Mutating a minibinder against a mycobacterial nucleoside deaminase

The target is a nucleoside deaminase from Mycobacterium sp., with the sequence: MVLSEVDLQHLRRCVELARSALDYGHGPFGALLVGANGETLYEDHNRVTEDDQTLHAEIGVIRWAIANMAPVQRIRATVYTSCEPCPMCAGAHAWAGLGRIVYATSCAQLTCWLTEWQVPTPVAMLPVTTVAPRAVVDGPAHEFEEKLKSLYEARYRR

The starting binder is: MSVIDFSGMSKEEILEVLDEIEEELEDIIEELMDIIQELEFSDGDNDEVIDELQEELNMLVEEANEIDRLKAKLQQ

In silico complex, binder last:
């Protein structure tokens, strides 16, 4: 499972979106939807509020894909994301029939850091392939680890 | 794709062949998606067959996407 330079370029954009979410006071997570021809079709970032903890970056991408793409276009598309999809997003991705997932940091990495900072999570952060066994998944991308850890630290560690 | 000899063809002719192959791959992909869905909703124990069809589907999707990458390279 080798990430191409194009994959890394898209992940770099996801990290930029993650930083934007942080600047707006949300969780530092970003995602992209890229079509079969390499075109970026949609971008989103985390919009979580106290009232709605489900507004993850991947949810915005998935809902856009369902509204705008035929099933064959969805399975041929790639979702790039700054962090491996949580069980909610992994399930939604599978039901939407979307294609390849590429992530920069894993659920295991994030869980390790949140545990170190004594930040609880309401969800067991299972690997995406445990939740969606048929998913085609590539990651992590170690070059983004320090950048993303610093964004999570800024948001969650007090 | 390694079985098709493009020697002697113009760039435009190659792109037309790639378009035709991609279109056929998409038809097969759609058919496999329908078959897998039908098996998922059936009452039988189809997990092994579904897994095998899913592997084939994944391969076809990658082949179709590879054709798009080749077309992009030829158009540069």
């Amino acid at each position: 499972m080798v990430l191409s330079e194009v994959d890394l370029q898209h992940l770099r954009r996801c990290v930029e979106l993650a930083r934007s979410a942080l600047d707006y006071g949300h969780g530092p997570f970003g995602a992209l939807l890229v079509g079969a021809n390499g075109e970026t079709l949609y971008e989103d970032h985390n919009r979580v509020t106290e009232d709605d903890q489900t507004l993850h970056a991947e949810i915005g991408v998935i809902r856009w894909a369902i509204a705008n793409m035929a099933p064959v276009q969805r399975i041929r598309a790639t979702v790039y994301t700054s962090c491996e999809p949580c069980p909610m997003c992994a399930g939604a991705h599978a039901w939407a029939g979307l294609g390849r997932i590429v992530y920069a940091t894993s659920c295991a990495q994030l869980t390790c850091w949140l545990t170190e900072w004594q930040v609880p999570t309401p969800v067991a952060m299972l690997p995406v392939t445990t939740v969606a066994p048929r998913a085609v998944v590539d990651g992590p991308a170690h070059e983004f680890e320090e950048k993303l850890k610093s964004l999570y630290e800024a948001r969650y560690r007090r | 794709m390694s079985v098709i000899d493009f020697s002697g063809m113009s760039k435009e002719e190659i792109l037309e062949v790639l378009d035709e192959i991609e279109e056929e791959l998409e038809d097969i992909i759609e058919e496999l998606m329908d078959i897998i869905q039908e098996l998922e909703f059936s009452d039988g124990d189809n997990d092994e067959v579904i897994d095998e069809l899913q592997e084939e589907l994944n391969m076809l999707v990658e082949e179709a996407n590879e054709i798009d990458r080749l077309k992009a390279k030829l158009q540069q």

All structures and effects described here come from computational prediction, not measurement, and real binding may differ.

The first mutant is Glu26→Ala/Asn58→Val. Glu26, on the binder's first helix, lies against the target's Val72 and forms a salt bridge with its Arg76, while Asn58, on the second helix, rests on target Val136. Scored against the starting design, the mutant is predicted to bind far worse. It cannot be placed reliably on the target. Losing the charge pair with Arg76 is a plausible cause, though valine, a poor helix former, could also contribute.

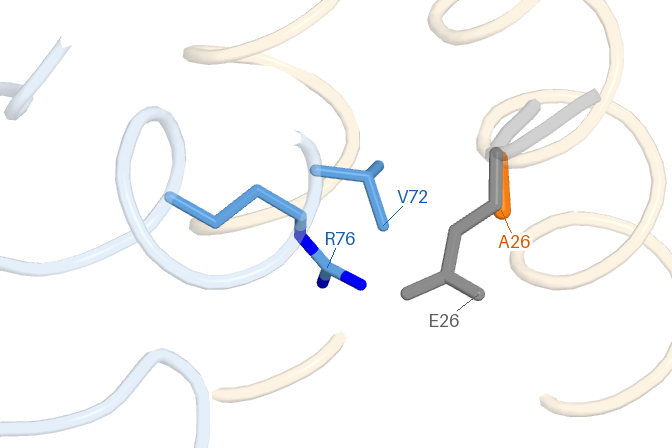
Glu26→Ala beside target Val72 and Arg76, with the old side chain in gray, the new one in orange and target residues in blue. The close-ups each come from a single predicted structure, whose polar contacts are dashed; some don't hold up in repeat predictions, and the text doesn't count them.

Glu26→Asp/Ile29→Ala shortens that same glutamate along with an isoleucine that only grazes the target's Val72 and Ile75. The prediction is weakened binding relative to the running best, still the starting design. Asp26 keeps both the Val72 contact and the Arg76 salt bridge, Ala29 brushes only Val72, and the binder's Ala64 gains contact with Arg76. Keeping the charge is evidently not enough here, perhaps because the shorter side chains cover the hydrophobic patch less well.

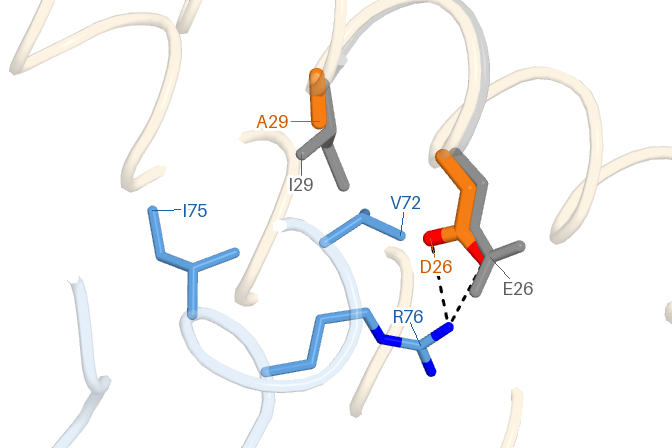
Glu26→Asp/Ile29→Ala with target Val72, Ile75 and Arg76.

In Met33→Trp/Asp68→Tyr, the methionine being replaced covers the target's Pro71 and Ile75, and the aspartate sits against its Ala36 and Asn37 while pairing with Arg76. With these changes, modelled binding appears diminished. Trp33 touches Ile75 and Gly97, and Tyr68 retains only Asn37. The binder's Ile29 and Phe41 pick up target Ile75 and Trp95 respectively, but its Leu57 and Val61 both lose Ile75. The large rings seem to rearrange the interface at the expense of the second helix's fit.

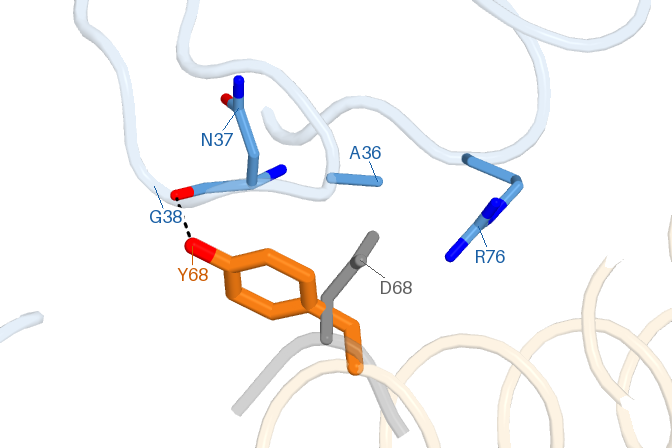
Asp68→Tyr with target Ala36, Asn37, Gly38 and Arg76.

Glu30→Asp/Asn65→Gln alters a glutamate that leans on the target's Val72 and an asparagine that hydrogen-bonds to both the backbone and side chain of its Arg76. Taken together, the changes are predicted to disfavor binding strongly. No dependable binding mode emerges. Hydrogen bonds are sensitive to geometry, so an extra methylene at 65 could misplace the amide, although the shorter reach at 30 may matter too.

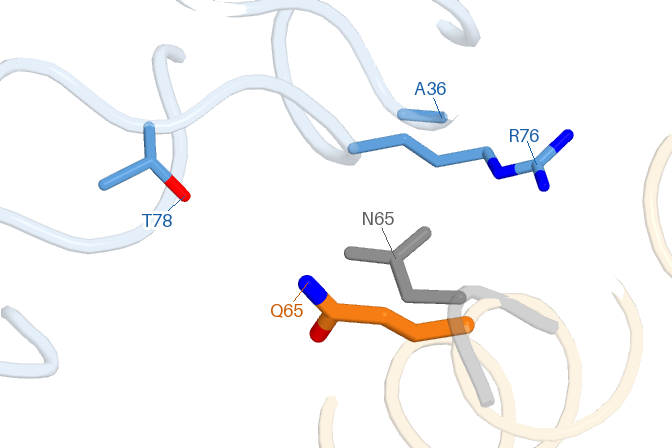
Asn65→Gln with target Ala36, Arg76 and Thr78.

Ile29→Trp/Glu30→Tyr replaces neighbors on the first helix, the isoleucine skimming target Val72 and Ile75 and the glutamate touching Val72. Swapping in this pair is expected to leave a much weaker binder. Its position on the target becomes uncertain. Adjacent aromatic rings may simply be too bulky to settle against this part of the target's helix.

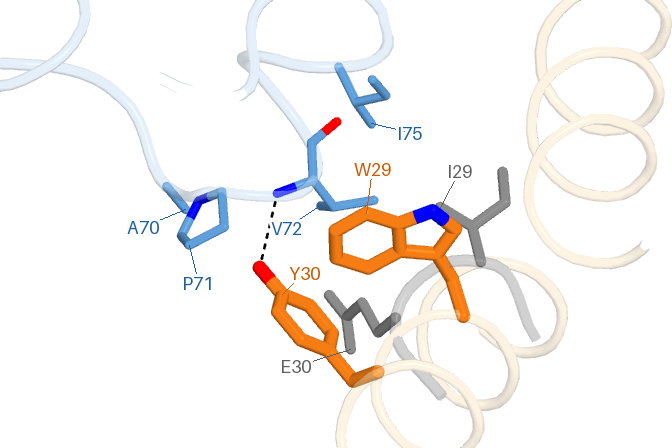
Ile29→Trp/Glu30→Tyr with target Ala70, Pro71, Val72 and Ile75.

Glu66→Met changes a second-helix residue that has no consistent contact with the target. Set against the running best, its predicted binding is about equivalent, and the change is not kept. Met66 does not engage the target either, so the added hydrophobic surface presumably has nothing to bury itself against.

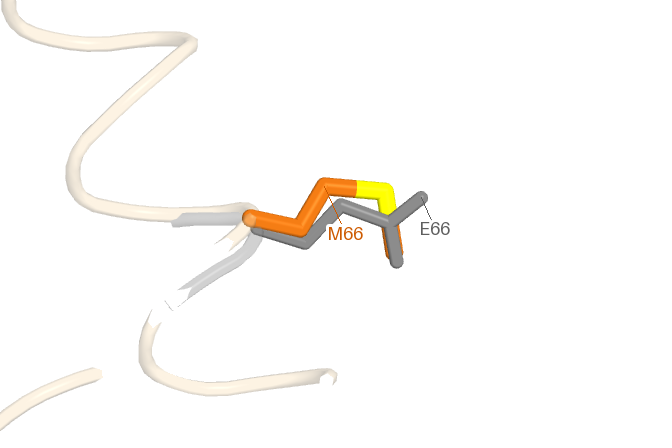
Glu66→Met, with no target residue near enough to be drawn.

Met33→Val/Leu57→Gly involves both helices: Met33 lies over the target's Pro71 and Ile75, and Leu57 also meets Ile75. The computed verdict is greatly weakened binding. The complex is too uncertain for contacts to be read. Both changes remove nonpolar material around Ile75, and glycine tends to destabilize a helix, so the packing and the fold may suffer together.

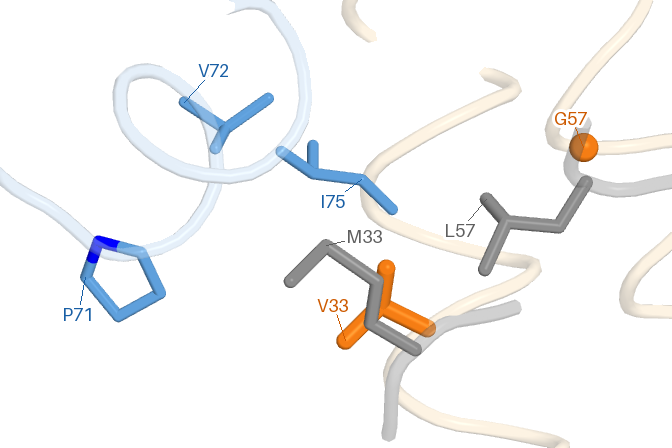
Met33→Val/Leu57→Gly with target Pro71, Val72 and Ile75.

Leu57→Ile/Asn58→Asp changes the residues that rest on the target's Ile75 and Val136, respectively. In this mutant, predicted binding appears reduced. Ile57 now hardly reaches Ile75, and Asp58 trades Val136 for a salt bridge with target Arg134. Meanwhile the binder's Glu40 and Ile50 lose Arg134 and its Val61 loses Arg76, though Met33 gains Val72 and Ala64 gains packing against Arg76. Asp58 may merely draw Arg134 away from its existing partners, while isoleucine fits less well than its isomer.

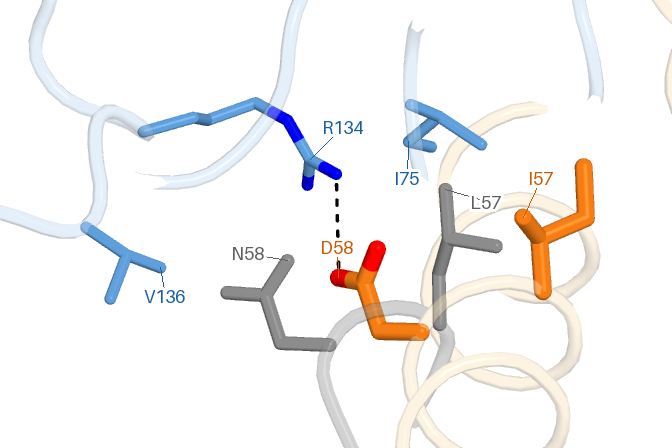
Leu57→Ile/Asn58→Asp with target Ile75, Arg134 and Val136.

Leu57→Val/Ala64→Ile changes the leucine on target Ile75 together with an alanine whose backbone hydrogen-bonds to target Arg76. As a pair, they are predicted to work heavily against binding. No trustworthy placement is found. Valine may be too short to reach Ile75, and isoleucine may crowd the close approach of Arg76 to the binder's backbone.

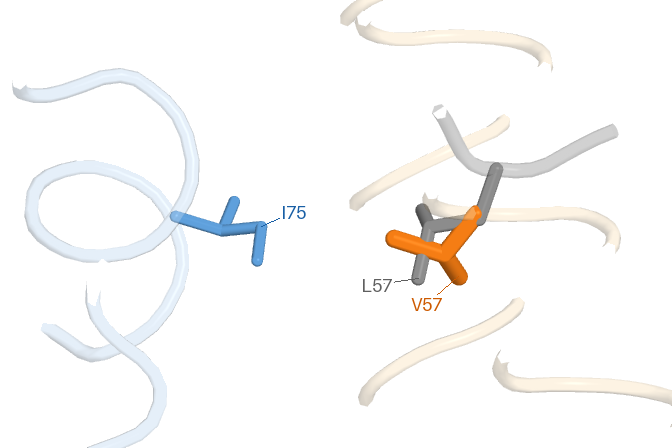
Leu57→Val beside target Ile75.

Leu57→Tyr/Asp68→Met again replaces the leucine on Ile75, now with the aspartate that contacts the target's Ala36, Asn37 and Arg76. Introducing both is expected to give a far weaker binder, and the model cannot settle on a complex. Tyrosine may overfill the space at Ile75, and methionine offers Arg76 no charge. Every replacement of Leu57 so far has fared poorly, but each has come with another change.

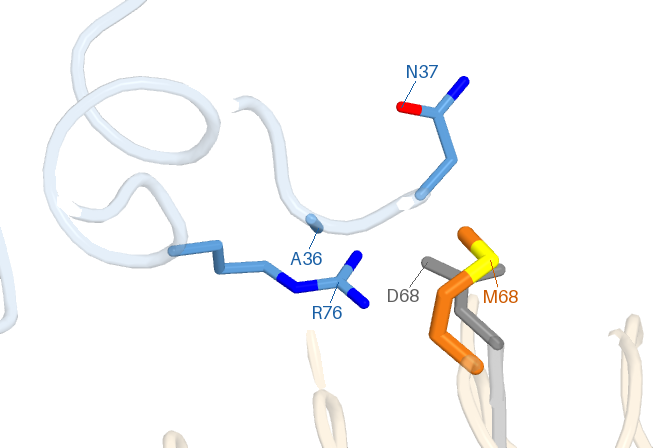
Asp68→Met with target Ala36, Asn37 and Arg76.

Ala64→Tyr changes only the alanine whose backbone bonds to the target's Arg76. Compared with the running best, the mutant is predicted to bind far worse. It has no well-defined position on the target, and here a single change is responsible. Tyrosine has the same backbone groups as alanine, so the likely problem is the ring's bulk, which also makes crowding a credible explanation for the earlier Ile64 mutant.

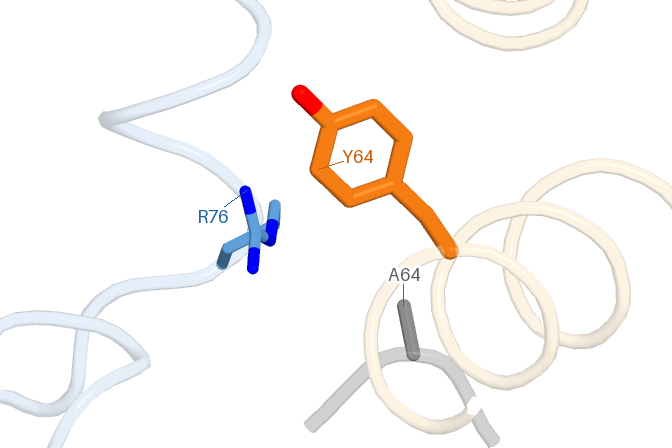
Ala64→Tyr beside target Arg76.

Glu26→Asn/Glu40→Arg replaces two acids on the first helix: Glu26 touches target Val72 and pairs with Arg76, and Glu40 pairs with target Arg134. The prediction comes out as weakened binding. Asn26 keeps Val72 but offers Arg76 only a hydrogen bond, and Arg40 makes no lasting contact. The binder's Ile50 loses Arg134 and its Asn65 loses the bond to the Arg76 backbone, while Ala64 gains packing there. Giving up charge complementarity at both arginines is the probable cost.

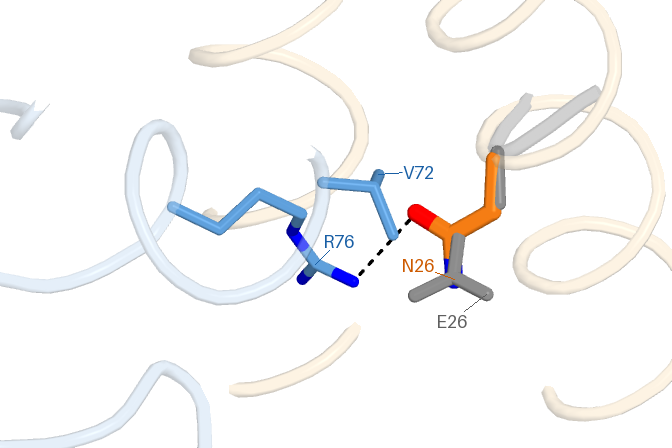
Glu26→Asn with target Val72 and Arg76.

Glu40→Arg is then made alone, again replacing the salt-bridge partner of the target's Arg134. With this change, modelled binding appears diminished. Arg40 finds no stable partner, the binder's Ile50 loses Arg134, and its Asp68 loses target Asn37. The charge reversal is sufficient to do harm, probably by turning attraction into repulsion, which leaves the role of Asn26 in the previous mutant unresolved.

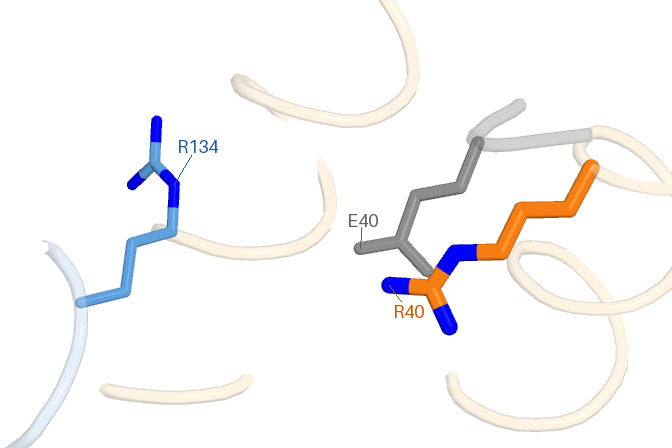
Glu40→Arg beside target Arg134.

Gln54→Leu changes a second-helix glutamine that lies against the target's Arg134. Taken on its own, it is predicted to disfavor binding. Leu54 still touches Arg134, but the binder's Ile50 no longer does, and its Asp68 loses target Ala36. Leucine's forked end may sit awkwardly against the arginine and nudge the helix, though the contacts do not establish this.

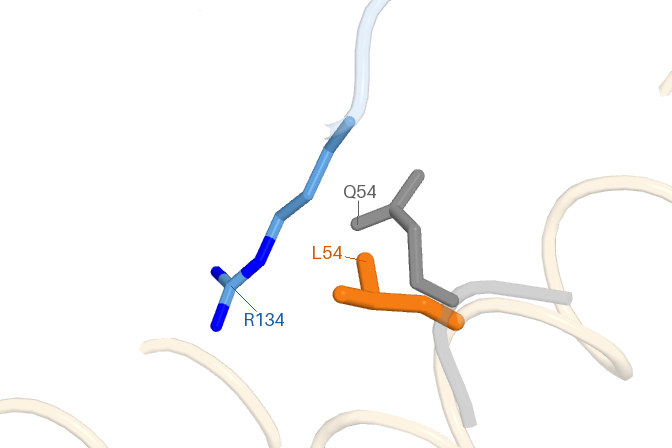
Gln54→Leu beside target Arg134.

Ala64→Met/Asp68→Glu lengthens the alanine that bonds through its backbone to target Arg76 and the aspartate that meets Ala36, Asn37 and Arg76. Swapping these in is expected to leave a much weaker binder. The docking is again unreliable. Met64 is the stronger suspect, because isoleucine and tyrosine at that position accompanied the same collapse; even a flexible side chain may be too large there.

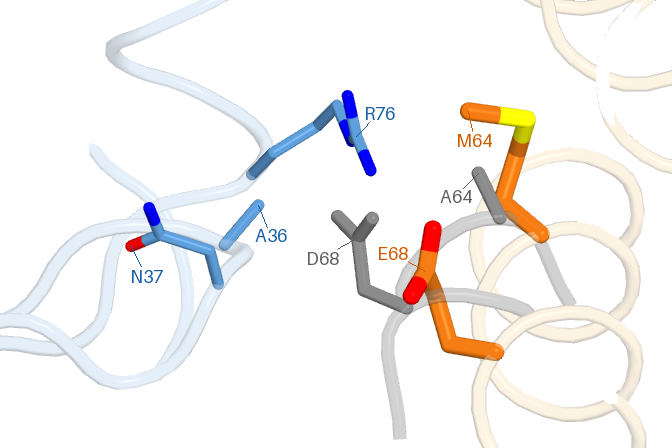
Ala64→Met/Asp68→Glu with target Ala36, Asn37 and Arg76.

Glu40→Asp shortens the acid that pairs with the target's Arg134. Scored against the running best, it is predicted to bind better, and it becomes the new running best. Asp40 preserves the salt bridge, while the binder's Ile50 loses its contact with Arg134. With no contact gained, the reason is not obvious, but a shorter, less mobile acid may hold the arginine at a lower entropic cost. The Ile50 contact, also lost in several poorer mutants, looks dispensable.

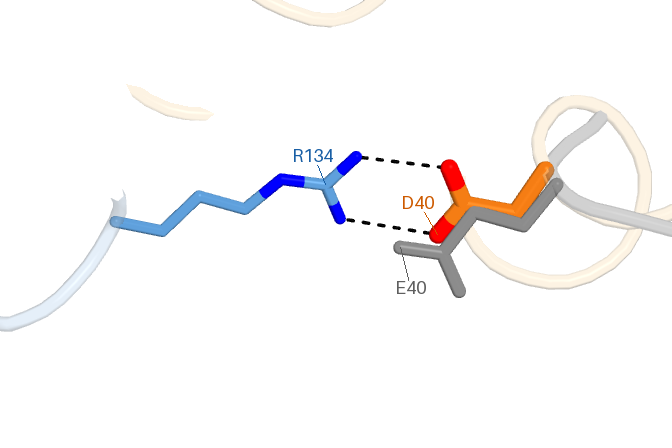
Glu40→Asp beside target Arg134.

Gln54→Asn/Asp68→Glu is built on the Asp40 design, where Gln54 touches target Arg134 and Asp68 contacts Ala36 and Asn37 and pairs with Arg76. The computed verdict is improved binding, and both changes are carried forward. Asn54 stays against Arg134, and Glu68 keeps Ala36 and Asn37 but gives up the salt bridge. These contacts do not explain the gain, and neither change can be credited alone. Glu68 is at least tolerated here, which strengthens the earlier suspicion of Met64.

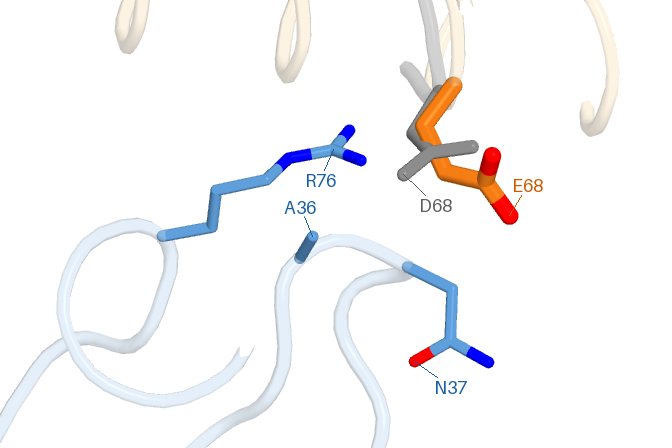
Asp68→Glu with target Ala36, Asn37 and Arg76.

Glu30→Leu replaces the glutamate that leans on the target's Val72. In its presence, predicted binding appears essentially unaffected, so Glu30 stays. Leu30 makes the same contact. It seems to depend on the aliphatic part of the side chain, which either residue supplies, and not on the charge.

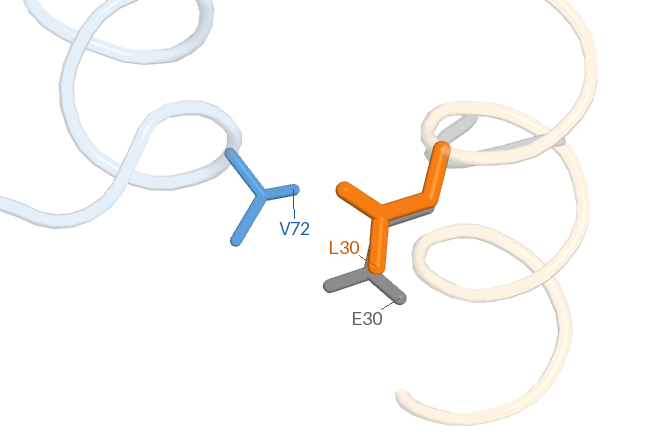
Glu30→Leu beside target Val72.

Ile14→Ala/Asn54→Val combines a first-helix position that has no regular target contact with the asparagine lying against target Arg134. Together, the changes are predicted to favor binding, and the mutant becomes the running best. Ala14 remains out of contact and Val54 keeps Arg134. A compact valine may suit the arginine's aliphatic stem; since leucine did worse in the starting design, size and shape probably matter more than hydrophobicity alone. An indirect effect of Ala14 on the fold cannot be excluded.

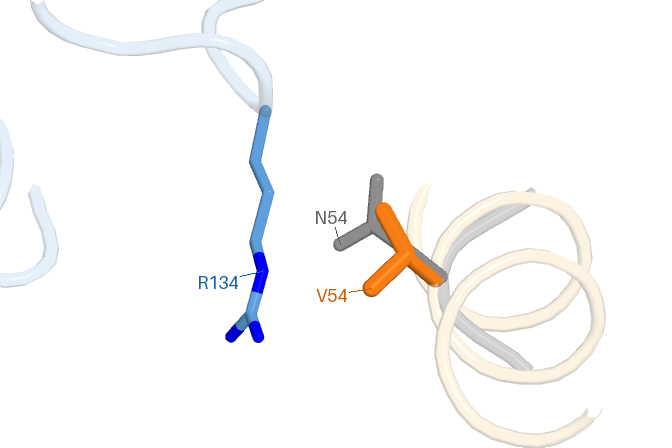
Asn54→Val beside target Arg134.

That mutant is the best design overall. It differs from the start by Ile14→Ala/Glu40→Asp/Gln54→Val/Asp68→Glu, has a confidently modelled interface, and is predicted to bind far better. Its sequence is: MSVIDFSGMSKEEALEVLDEIEEELEDIIEELMDIIQELDFSDGDNDEVIDELVEELNMLVEEANEIERLKAKLQQ

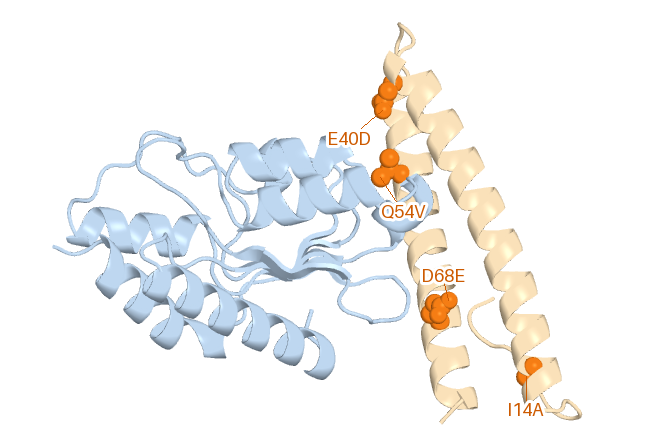
The final complex, with the target in pale blue, the binder in pale orange and side chains that differ from the start as orange spheres.

The predictions favor a binder that covers the target's hydrophobic patch at Pro71, Val72 and Ile75 while satisfying Arg76 and Arg134. On the binder, Ile29, Met33, Leu57 and Val61 supply medium-sized nonpolar side chains for the patch, and position 30 can meet Val72 with either glutamate or leucine. Target Arg76 is held by salt bridges from Glu22 and Glu26 and by hydrogen bonds from Asn65 and the backbone of Ala64, a position that appears to need a very small side chain. At target Arg134, the favored arrangement is an acid at 40, aspartate in preference to glutamate, with a compact residue such as valine at 54. Asn58 rests on target Val136, and Glu68 lies against the loop at Ala36 and Asn37 without needing a salt bridge.

The clearest things to avoid, by these predictions, are bulk at 64, a positive charge at 40 and leucine at 54. Aromatic rings or shortened side chains over the hydrophobic patch, and replacements of Glu26 or Asn65, also fare poorly, although that evidence comes from paired changes. The favored interface changes are small adjustments of length and shape at its edges, leaving the hydrophobic center intact.